Interviewer: A valine sits on a loop beside a cluster of arginines in our target, a DUF2087 domain-containing protein from Halobacteria.

The target sequence is: MKFKLVPEPPASLDRVAEAQRAVPLVPGSEDDCCERLMRRLDFPSRDVARTWLTFLRALELAEQTPEGSFVRRRTDPTPDHLRRAFRERIFGAEDVRSMLSSDPTTVDEAFAAFEGRVPVWEHHKNPNEWRTIWRDRVETMLEWFVLLGVAEKQDGGYVLTE

The starting 76-residue minibinder is: MKFKNKKEVVKILEELLKSGDIEKMEKIMKFLIEDSEGDLDEFKKYLNPSKSIKLYYYIKDYFIKNNSKFKDFLKR

The two are predicted to dock like this:
């Protein structure tokens, strides 16, 4: 299963570890998990917390029980783990990664190359906004690649880090 | 160490308190304190499902009487 929702990247990867620790070790409801995330990380809304809870599941740092509760996985969120999980489990992440090189790639260039990979039902779901939504998602993925040490910003674009 | 939910935590702690197995109670305490990040009010929420029996106070008294390494956390 691949996940489409990616939160705004934080200032450091320590924030990901902090978010993981807010997911309980004793299975709890989505409401309880979102409340703890909001309180401990000072998130401005339940929607932001829910995005983070989904993102933590994508990164294999939390899991949902068969009963629909959420529980922390006891996996250390090392940079290597996060890079692998992000590329494997975030929809489009590997595609965007493949568009990067030693030459700077702008968000517009990355989205232009990515645009054909947006599922057709996304066009129908948001007929007037899907390009803006998915361009923003590509930009967010690029910013996550910078945080993860996969890329860096250079000359108005993104360059693979060697 | 895994639990299905808060009810299971309470059930096990009540049984251990009755049997006097302080070593296993301390292991569960460490687990719950870790989850609560040392916040006593968050920790107490695990024990609140049994509202009619002040489980928190029974555990606190037991740990103080037996000089548990967690007695000072519970005294906060």
């Amino acid at each position: 299963m691949k996940f489409k929702l990616v939160p705004e990247p934080p200032a450091s990867l320590d924030r990901v570890a902090e978010a993981q620790r807010a997911v309980p070790l004793v299975p709890g409801s989505e409401d309880d998990c979102c409340e703890r995330l909001m309180r401990r990380l000072d998130f401005p809304s339940r929607d932001v917390a829910r995005t983070w809870l989904t993102f933590l599941r994508a990164l294999e740092l939390a899991e949902q029980t068969p009963e629909g509760s959420f529980v922390r996985r006891r996996t250390d969120p090392t940079p290597d783990h996060l890079r692998r999980a992000f590329r494997e489990r975030i929809f489009g992440a590997e595609d965007v990664r493949s568009m990067l090189s030693s030459d700077p790639t702008t968000v517009d260039e990355a989205f232009a190359a990515f645009e054909g990979r947006v599922p057709v039902w996304e066009h129908h779901k948001n007929p007037n906004e899907w390009r803006t939504i998915w361009r923003d998602r590509v930009e967010t993925m690029l910013e996550w690649f910078v945080l993860l040490g996969v890329a860096e910003k250079q000359d108005g674009g993104y360059v693979l880090t060697e | 160490m895994k639990f299905k939910n808060k009810k299971e935590v309470v059930k096990i702690l009540e049984e251990l308190l009755k049997s006097g197995d302080i070593e296993k109670m301390e292991k569960i305490m460490k687990f719950l304190i870790e989850d609560s990040e040392g916040d006593l009010d968050e920790f107490k929420k695990y024990l609140n499902p049994s509202k009619s029996i002040k489980l928190y106070y029974y555990i606190k008294d037991y740990f103080i009487k037996n000089n548990s390494k967690f007695k000072d956390f519970l005294k906060r």

How do they meet?

Designer: Target Val26 lies against binder Phe3, Val9, Phe31 and Tyr46, while binder Asp35, Glu37 and Glu42 form salt bridges with the arginines. All structures and binding effects here are predictions, not experimental findings. Residues belong to the binder unless I assign them to the target, and the reference is the best design so far.

Interviewer: What are Lys4→Tyr and Lys6→Ala likely to do to binding?

Designer: They are predicted to diminish it. Before and after, loop position 4 only grazes target Pro27, and position 6 in helix 1 grazes target Val26. Lys45 now sits near target Arg36, so repulsion may contribute.

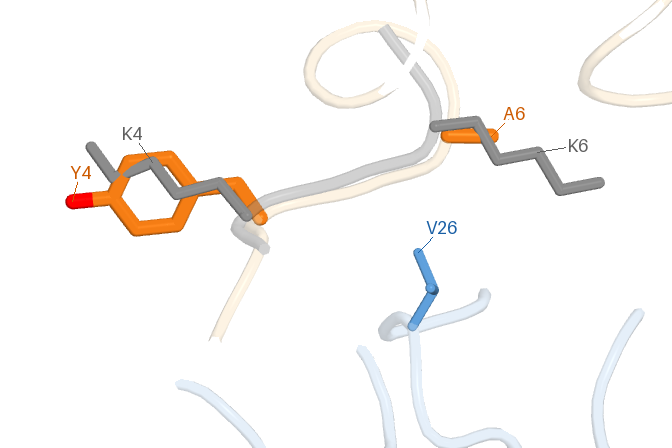
Lys4→Tyr and Lys6→Ala with target Val26, showing old side chains in gray, new ones in orange and the target in blue. Each close-up shows one of several predicted models, with close polar atoms joined by dashes; the text goes by what most predictions agree on, which may be fewer bonds.

Interviewer: What happens to binding with Met1→Leu, Val9→Ala and Asp35→Gly?

Designer: It is expected to deteriorate sharply, leaving no reliable pose. Met1 has no steady contact, but Val9 rests on target Val26. Asp35, in helix 2, hydrogen-bonds to the target's Leu25 backbone and pairs with its Arg36 and Arg72, which glycine has no side chain to do.

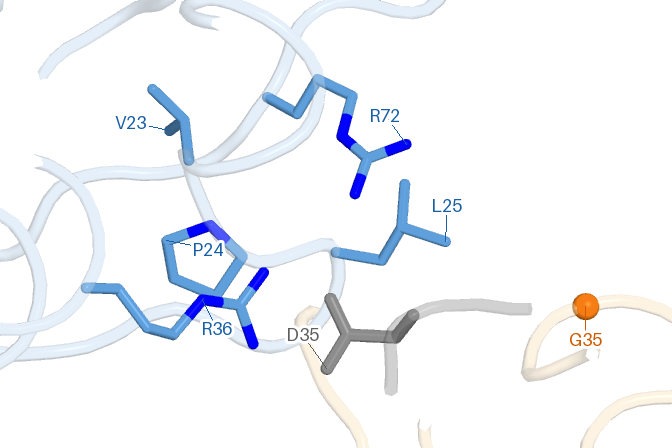
Asp35→Gly overlaid on the reference pose, with target Leu25, Arg36 and Arg72.

Interviewer: True or false: Lys6→Met, Glu34→Gln and Ser36→Asp are expected to make a weaker binder.

Designer: True, it is predicted to be far weaker, with no dependable placement. In helix 2, Glu34 lies against target Leu25 and Ser36 skims target Arg40, while Lys6 is marginal too. These modest contacts don't explain the drop.

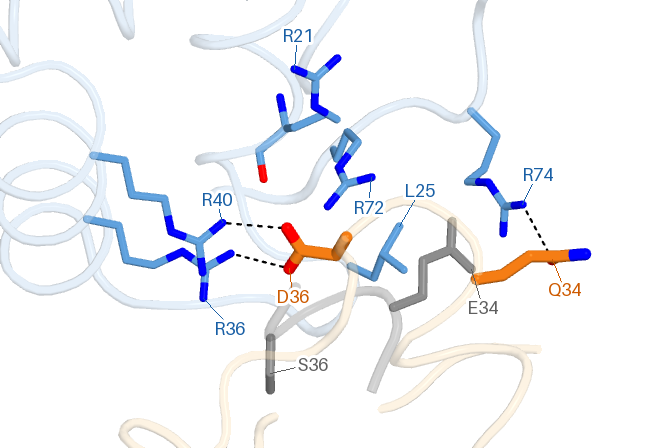
Glu34→Gln and Ser36→Asp with target Leu25, Arg40 and Arg74.

Interviewer: How does the design with Val9→Gln, Phe31→Met and Ser36→His fare against the reference?

Designer: Far worse in the prediction, and its position is uncertain. Val9 and helix 2's Phe31 normally cover target Val26, with Phe31 also reaching target Leu25. Polar glutamine may suit that greasy patch poorly, though no substitution is isolated.

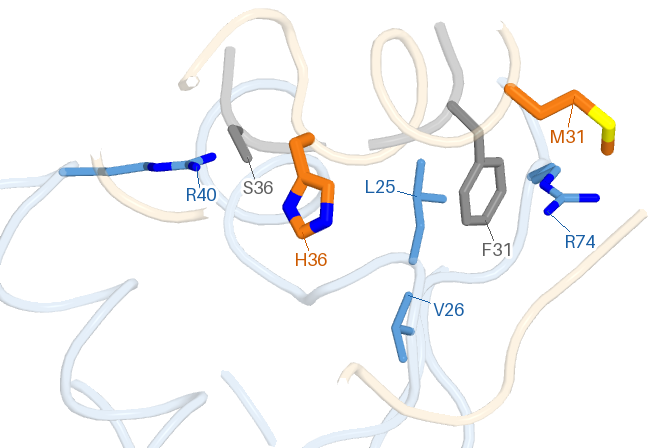
Phe31→Met and Ser36→His on the reference pose, with target Leu25, Val26 and Arg40.

Interviewer: What's the likely effect of Lys6→Leu and Glu42→Asp?

Designer: They are predicted to diminish binding. Leu6 settles against target Val26, and Asp42, in helix 3, keeps the salt bridges to target Arg36, Arg39 and Arg40. Asp35 gains contacts along the target's loop, but both it and Glu37 lose bonds to target Arg40, which may outweigh the gains.

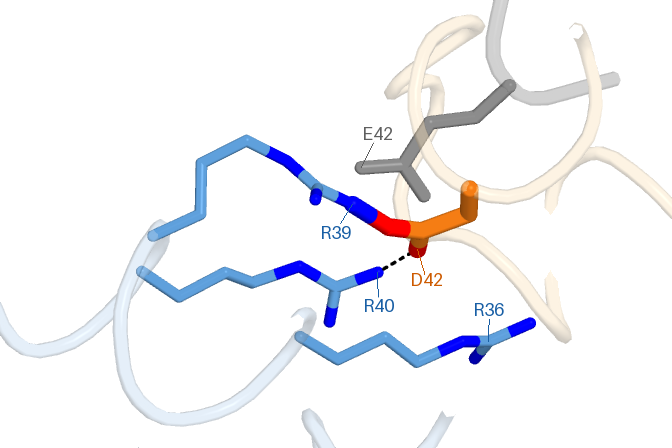
Glu42→Asp with target Arg36, Arg39 and Arg40.

Interviewer: What happens when the binder carries Glu42→Tyr and Lys45→Gln?

Designer: Modelled binding falls steeply, and no clear complex emerges. Glutamine removes a positive charge near target Arg39, but tyrosine gives up Glu42's salt bridges, plausibly the greater cost.

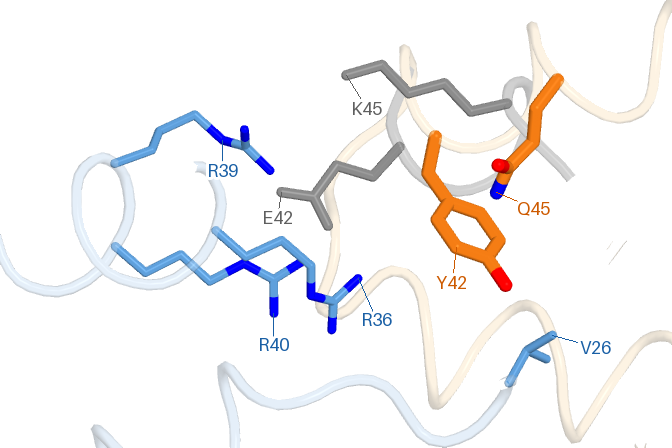
Glu42→Tyr and Lys45→Gln with target Arg36, Arg39 and Arg40.

Interviewer: True or false: Glu34→Pro, Glu37→Met and Glu42→Gln weaken predicted binding.

Designer: True, greatly, according to the prediction, which cannot place the binder reliably. Three acids disappear, including loop residue Glu37, the partner of target Arg21 and Arg40. Proline may also distort helix 2.

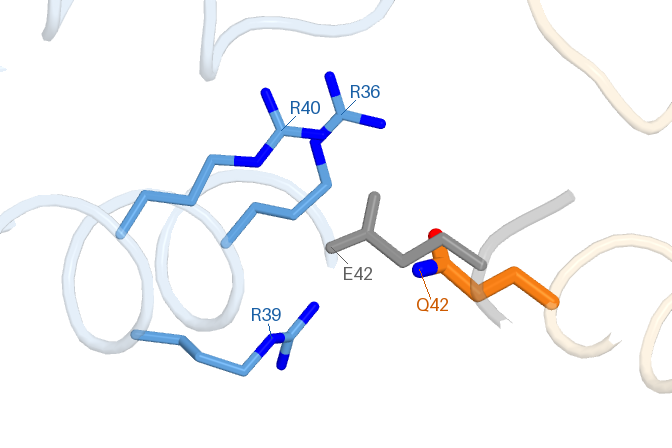
Glu42→Gln on the reference pose, with target Arg36, Arg39 and Arg40.

Interviewer: How does Asp41→Glu with Glu42→Asp fare?

Designer: It is predicted to fare better, and becomes the reference. In helix 3, Asp41 has no steady contact, whereas the longer Glu41 reaches target Arg39, which also gains a salt bridge from binder Asp39. Asp42 pairs only with target Arg36, and Glu37 lets go of target Arg40. Since Glu42→Asp also appears in a losing design, its value may depend on its neighbors.

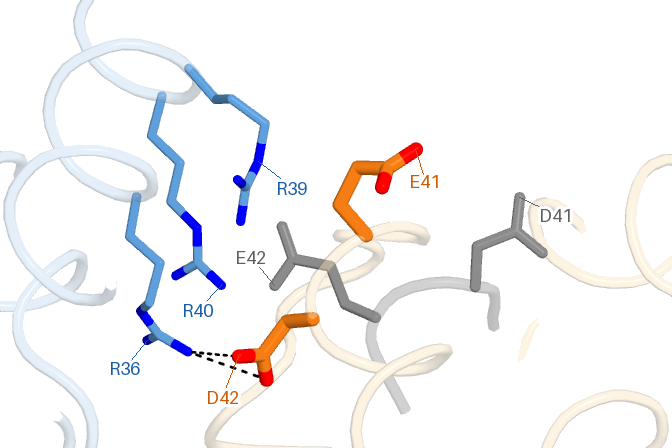
Asp41→Glu and Glu42→Asp with target Arg36, Arg39 and Arg40.

Interviewer: What are Leu32→Arg, Glu41→Gln and Lys45→Arg likely to do?

Designer: They are expected to diminish binding severely, with no trustworthy pose. In the reference, Leu32 brushes target Val26, Glu41 meets target Arg39, and Lys45 pairs with target Asp32 and Glu35. Adding positive charge and removing an acid may be costly near so many arginines.

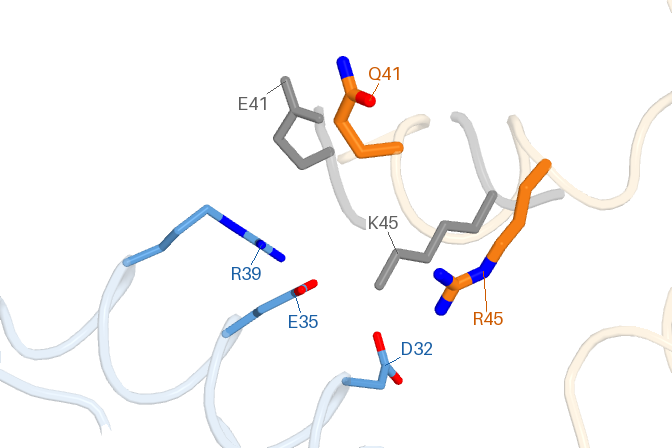
Glu41→Gln and Lys45→Arg on the reference pose, with target Asp32, Glu35 and Arg39.

Interviewer: What becomes of binding with Phe31→Tyr, Asp35→Glu and Glu41→Trp?

Designer: It is predicted to deteriorate badly, leaving the interface unresolved. Glutamate keeps Asp35's charge but may be too long for its place beside target Pro24 and Leu25. The added hydroxyl at 31 or bulk at 41 could also interfere.

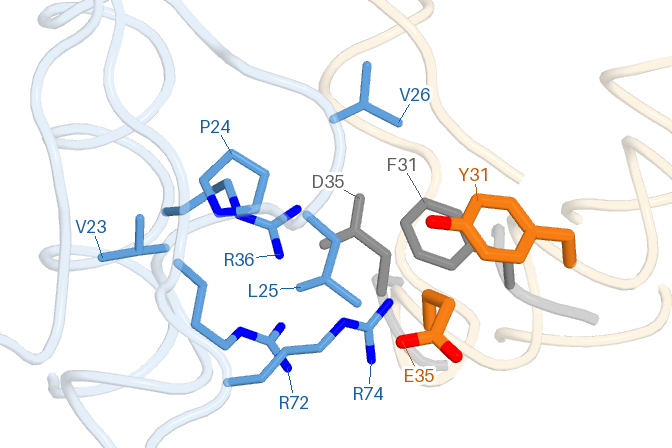
Phe31→Tyr and Asp35→Glu with target Leu25, Val26 and Arg36.

Interviewer: True or false: Phe3→Trp, Lys4→Glu and Glu37→Gln loosen the binder's modelled hold.

Designer: True, predicted binding is much weaker, with no settled arrangement. Glutamine cannot keep Glu37's salt bridge to target Arg21, and tryptophan may crowd target Val26. Lys4 makes only glancing contacts.

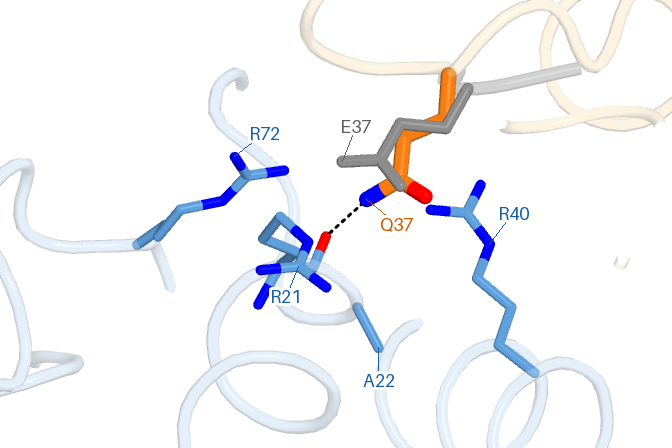
Glu37→Gln with target Arg21 and Arg40.

Interviewer: How does the design with Phe3→Gln and Glu41→Leu compare?

Designer: It is expected to fare far worse, and lacks a credible pose. It removes both the loop's aromatic ring on target Val26 and the acid beside target Arg39, and either could matter.

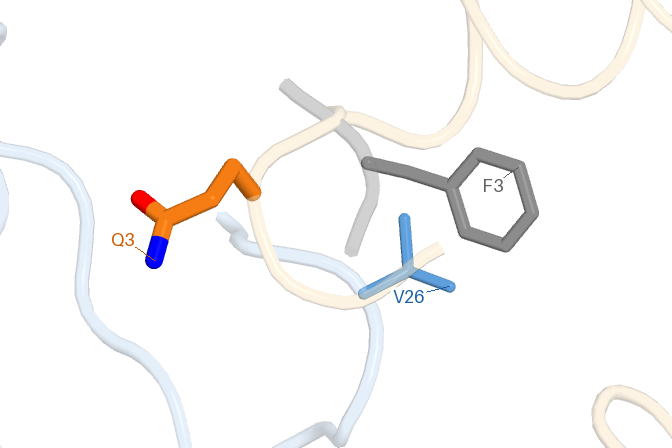
Phe3→Gln on the reference pose, with target Val26.

Interviewer: What's likely with Val9→Tyr, Asp35→Glu and Tyr46→Val?

Designer: A large loss of binding is predicted, with the placement in doubt. Tyr46 only skims target Val26 in this reference, but Val9 sits against it, where tyrosine may not fit. Lengthening Asp35 is again a suspect.

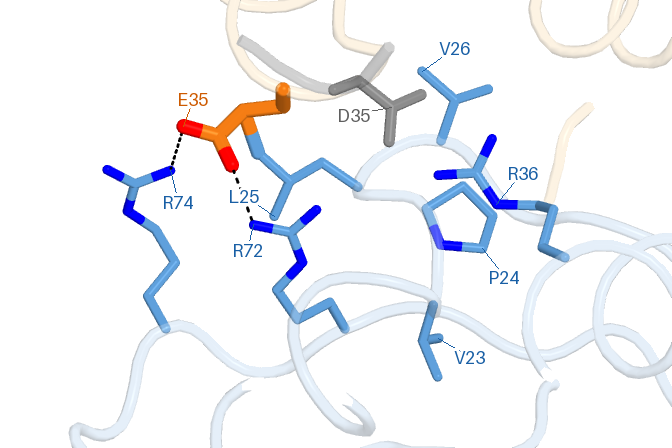
Asp35→Glu with target Leu25, Arg36 and Arg72.

Interviewer: What happens with Leu32→Ile and Tyr57→Lys?

Designer: Computed binding stays about level, so the reference stands. Position 32 loses its faint touch on target Val26, and position 57, in helix 4, has no steady target contact either way.

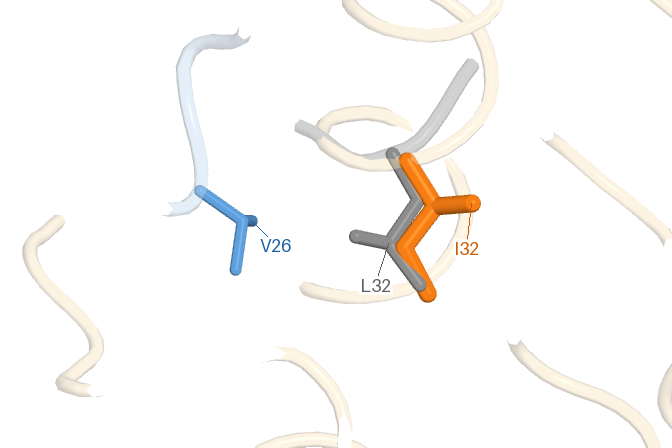
Leu32→Ile with target Val26.

Interviewer: True or false: Phe31→Ile, Asp35→Ser and Glu37→Leu are expected to weaken binding.

Designer: True, the predicted loss is large, and no convincing pose remains. Neither serine nor leucine can replace the salt bridges to target Arg21, Arg36 and Arg72, and branched isoleucine may fit differently against target Leu25.

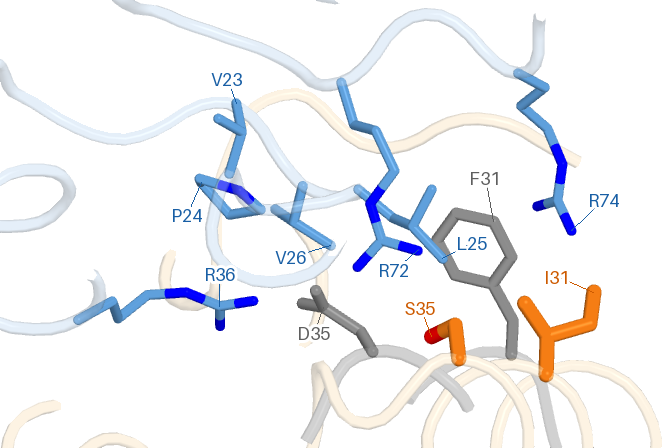
Phe31→Ile and Asp35→Ser on the reference pose, with target Leu25, Val26 and Arg36.

Interviewer: Briefly, how do Lys27→Glu, Ser36→Val and Glu37→Asp fare?

Designer: Better, by prediction, making this the reference. Position 27, in helix 2, stays off the interface, and Val36 keeps serine's backbone hydrogen bond to target Arg40. Asp37 loses target Arg21 and only grazes target Arg40, while Asp35 loses target Pro24 and Arg72. The contacts don't explain the gain, though a more negative binder may suit this positive site.

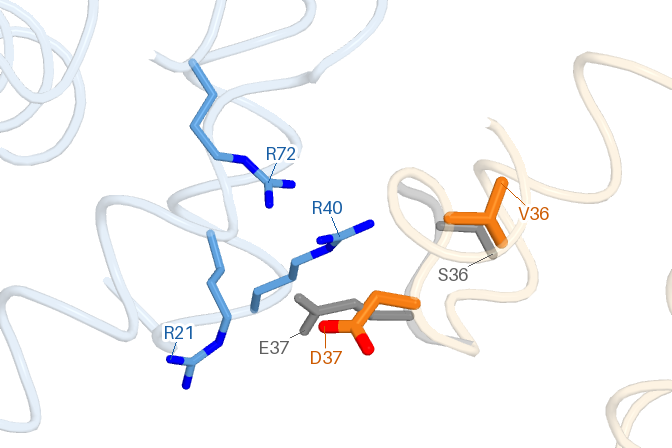
Ser36→Val and Glu37→Asp with target Arg21, Arg40 and Arg72.

Interviewer: What are Val10→Ala, Phe31→Leu and Pro49→Leu likely to do to binding?

Designer: They are predicted to enhance it, and all three are kept. Leu31 holds target Leu25 but gives up target Val26, and Lys6 moves near the like-charged target Arg36, so the contacts offer no clear reason. Positions 10 and 49 stay off the interface, though replacing proline might steady helix 3.

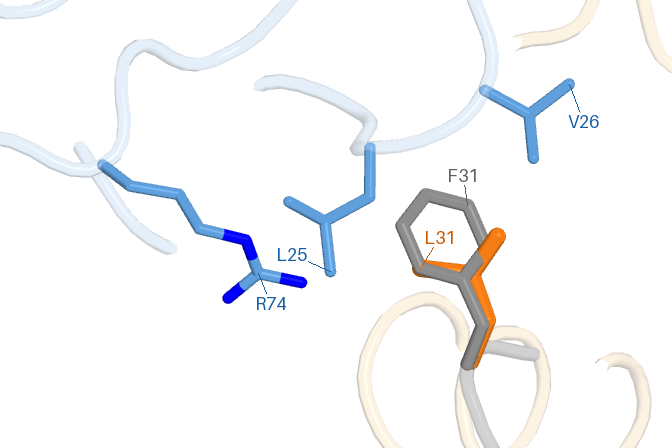
Phe31→Leu with target Leu25, Val26 and Arg74.

Interviewer: Which design is best overall?

Designer: That one, with a confidently modelled interface and far better predicted binding than the start. It carries Val10→Ala, Lys27→Glu, Phe31→Leu, Ser36→Val, Glu37→Asp, Asp41→Glu, Glu42→Asp and Pro49→Leu.

Its sequence is: MKFKNKKEVAKILEELLKSGDIEKMEEIMKLLIEDVDGDLEDFKKYLNLSKSIKLYYYIKDYFIKNNSKFKDFLKR

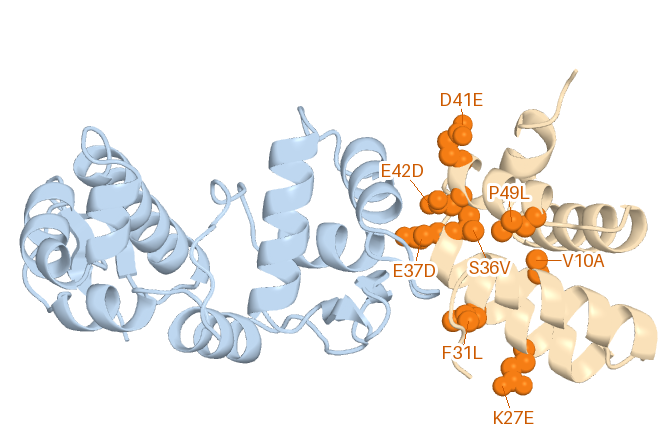
The final complex, with the target pale blue, the binder pale orange and substituted side chains as orange spheres.

Interviewer: So what does this target want from a binder?

Designer: The predictions favor hydrophobic cover for its loop, with Val9 on target Val26 and Leu31 on target Leu25, and acids for its arginines. In the final design, Asp35 links the target's Leu25 backbone and Arg36, Glu34 pairs with target Arg74, and Asp39, Glu41 and Asp42 together engage target Arg36, Arg39 and Arg40. Lys6 and Lys45 meet target Asp32, with Lys45 also reaching target Glu35.

The predictions disfavor designs that replace Phe3, Val9 or Asp35, or neutralize positions 34, 37, 41 or 42. Every substitution comes in company, so those warnings are inferences from patterns rather than verdicts on single residues.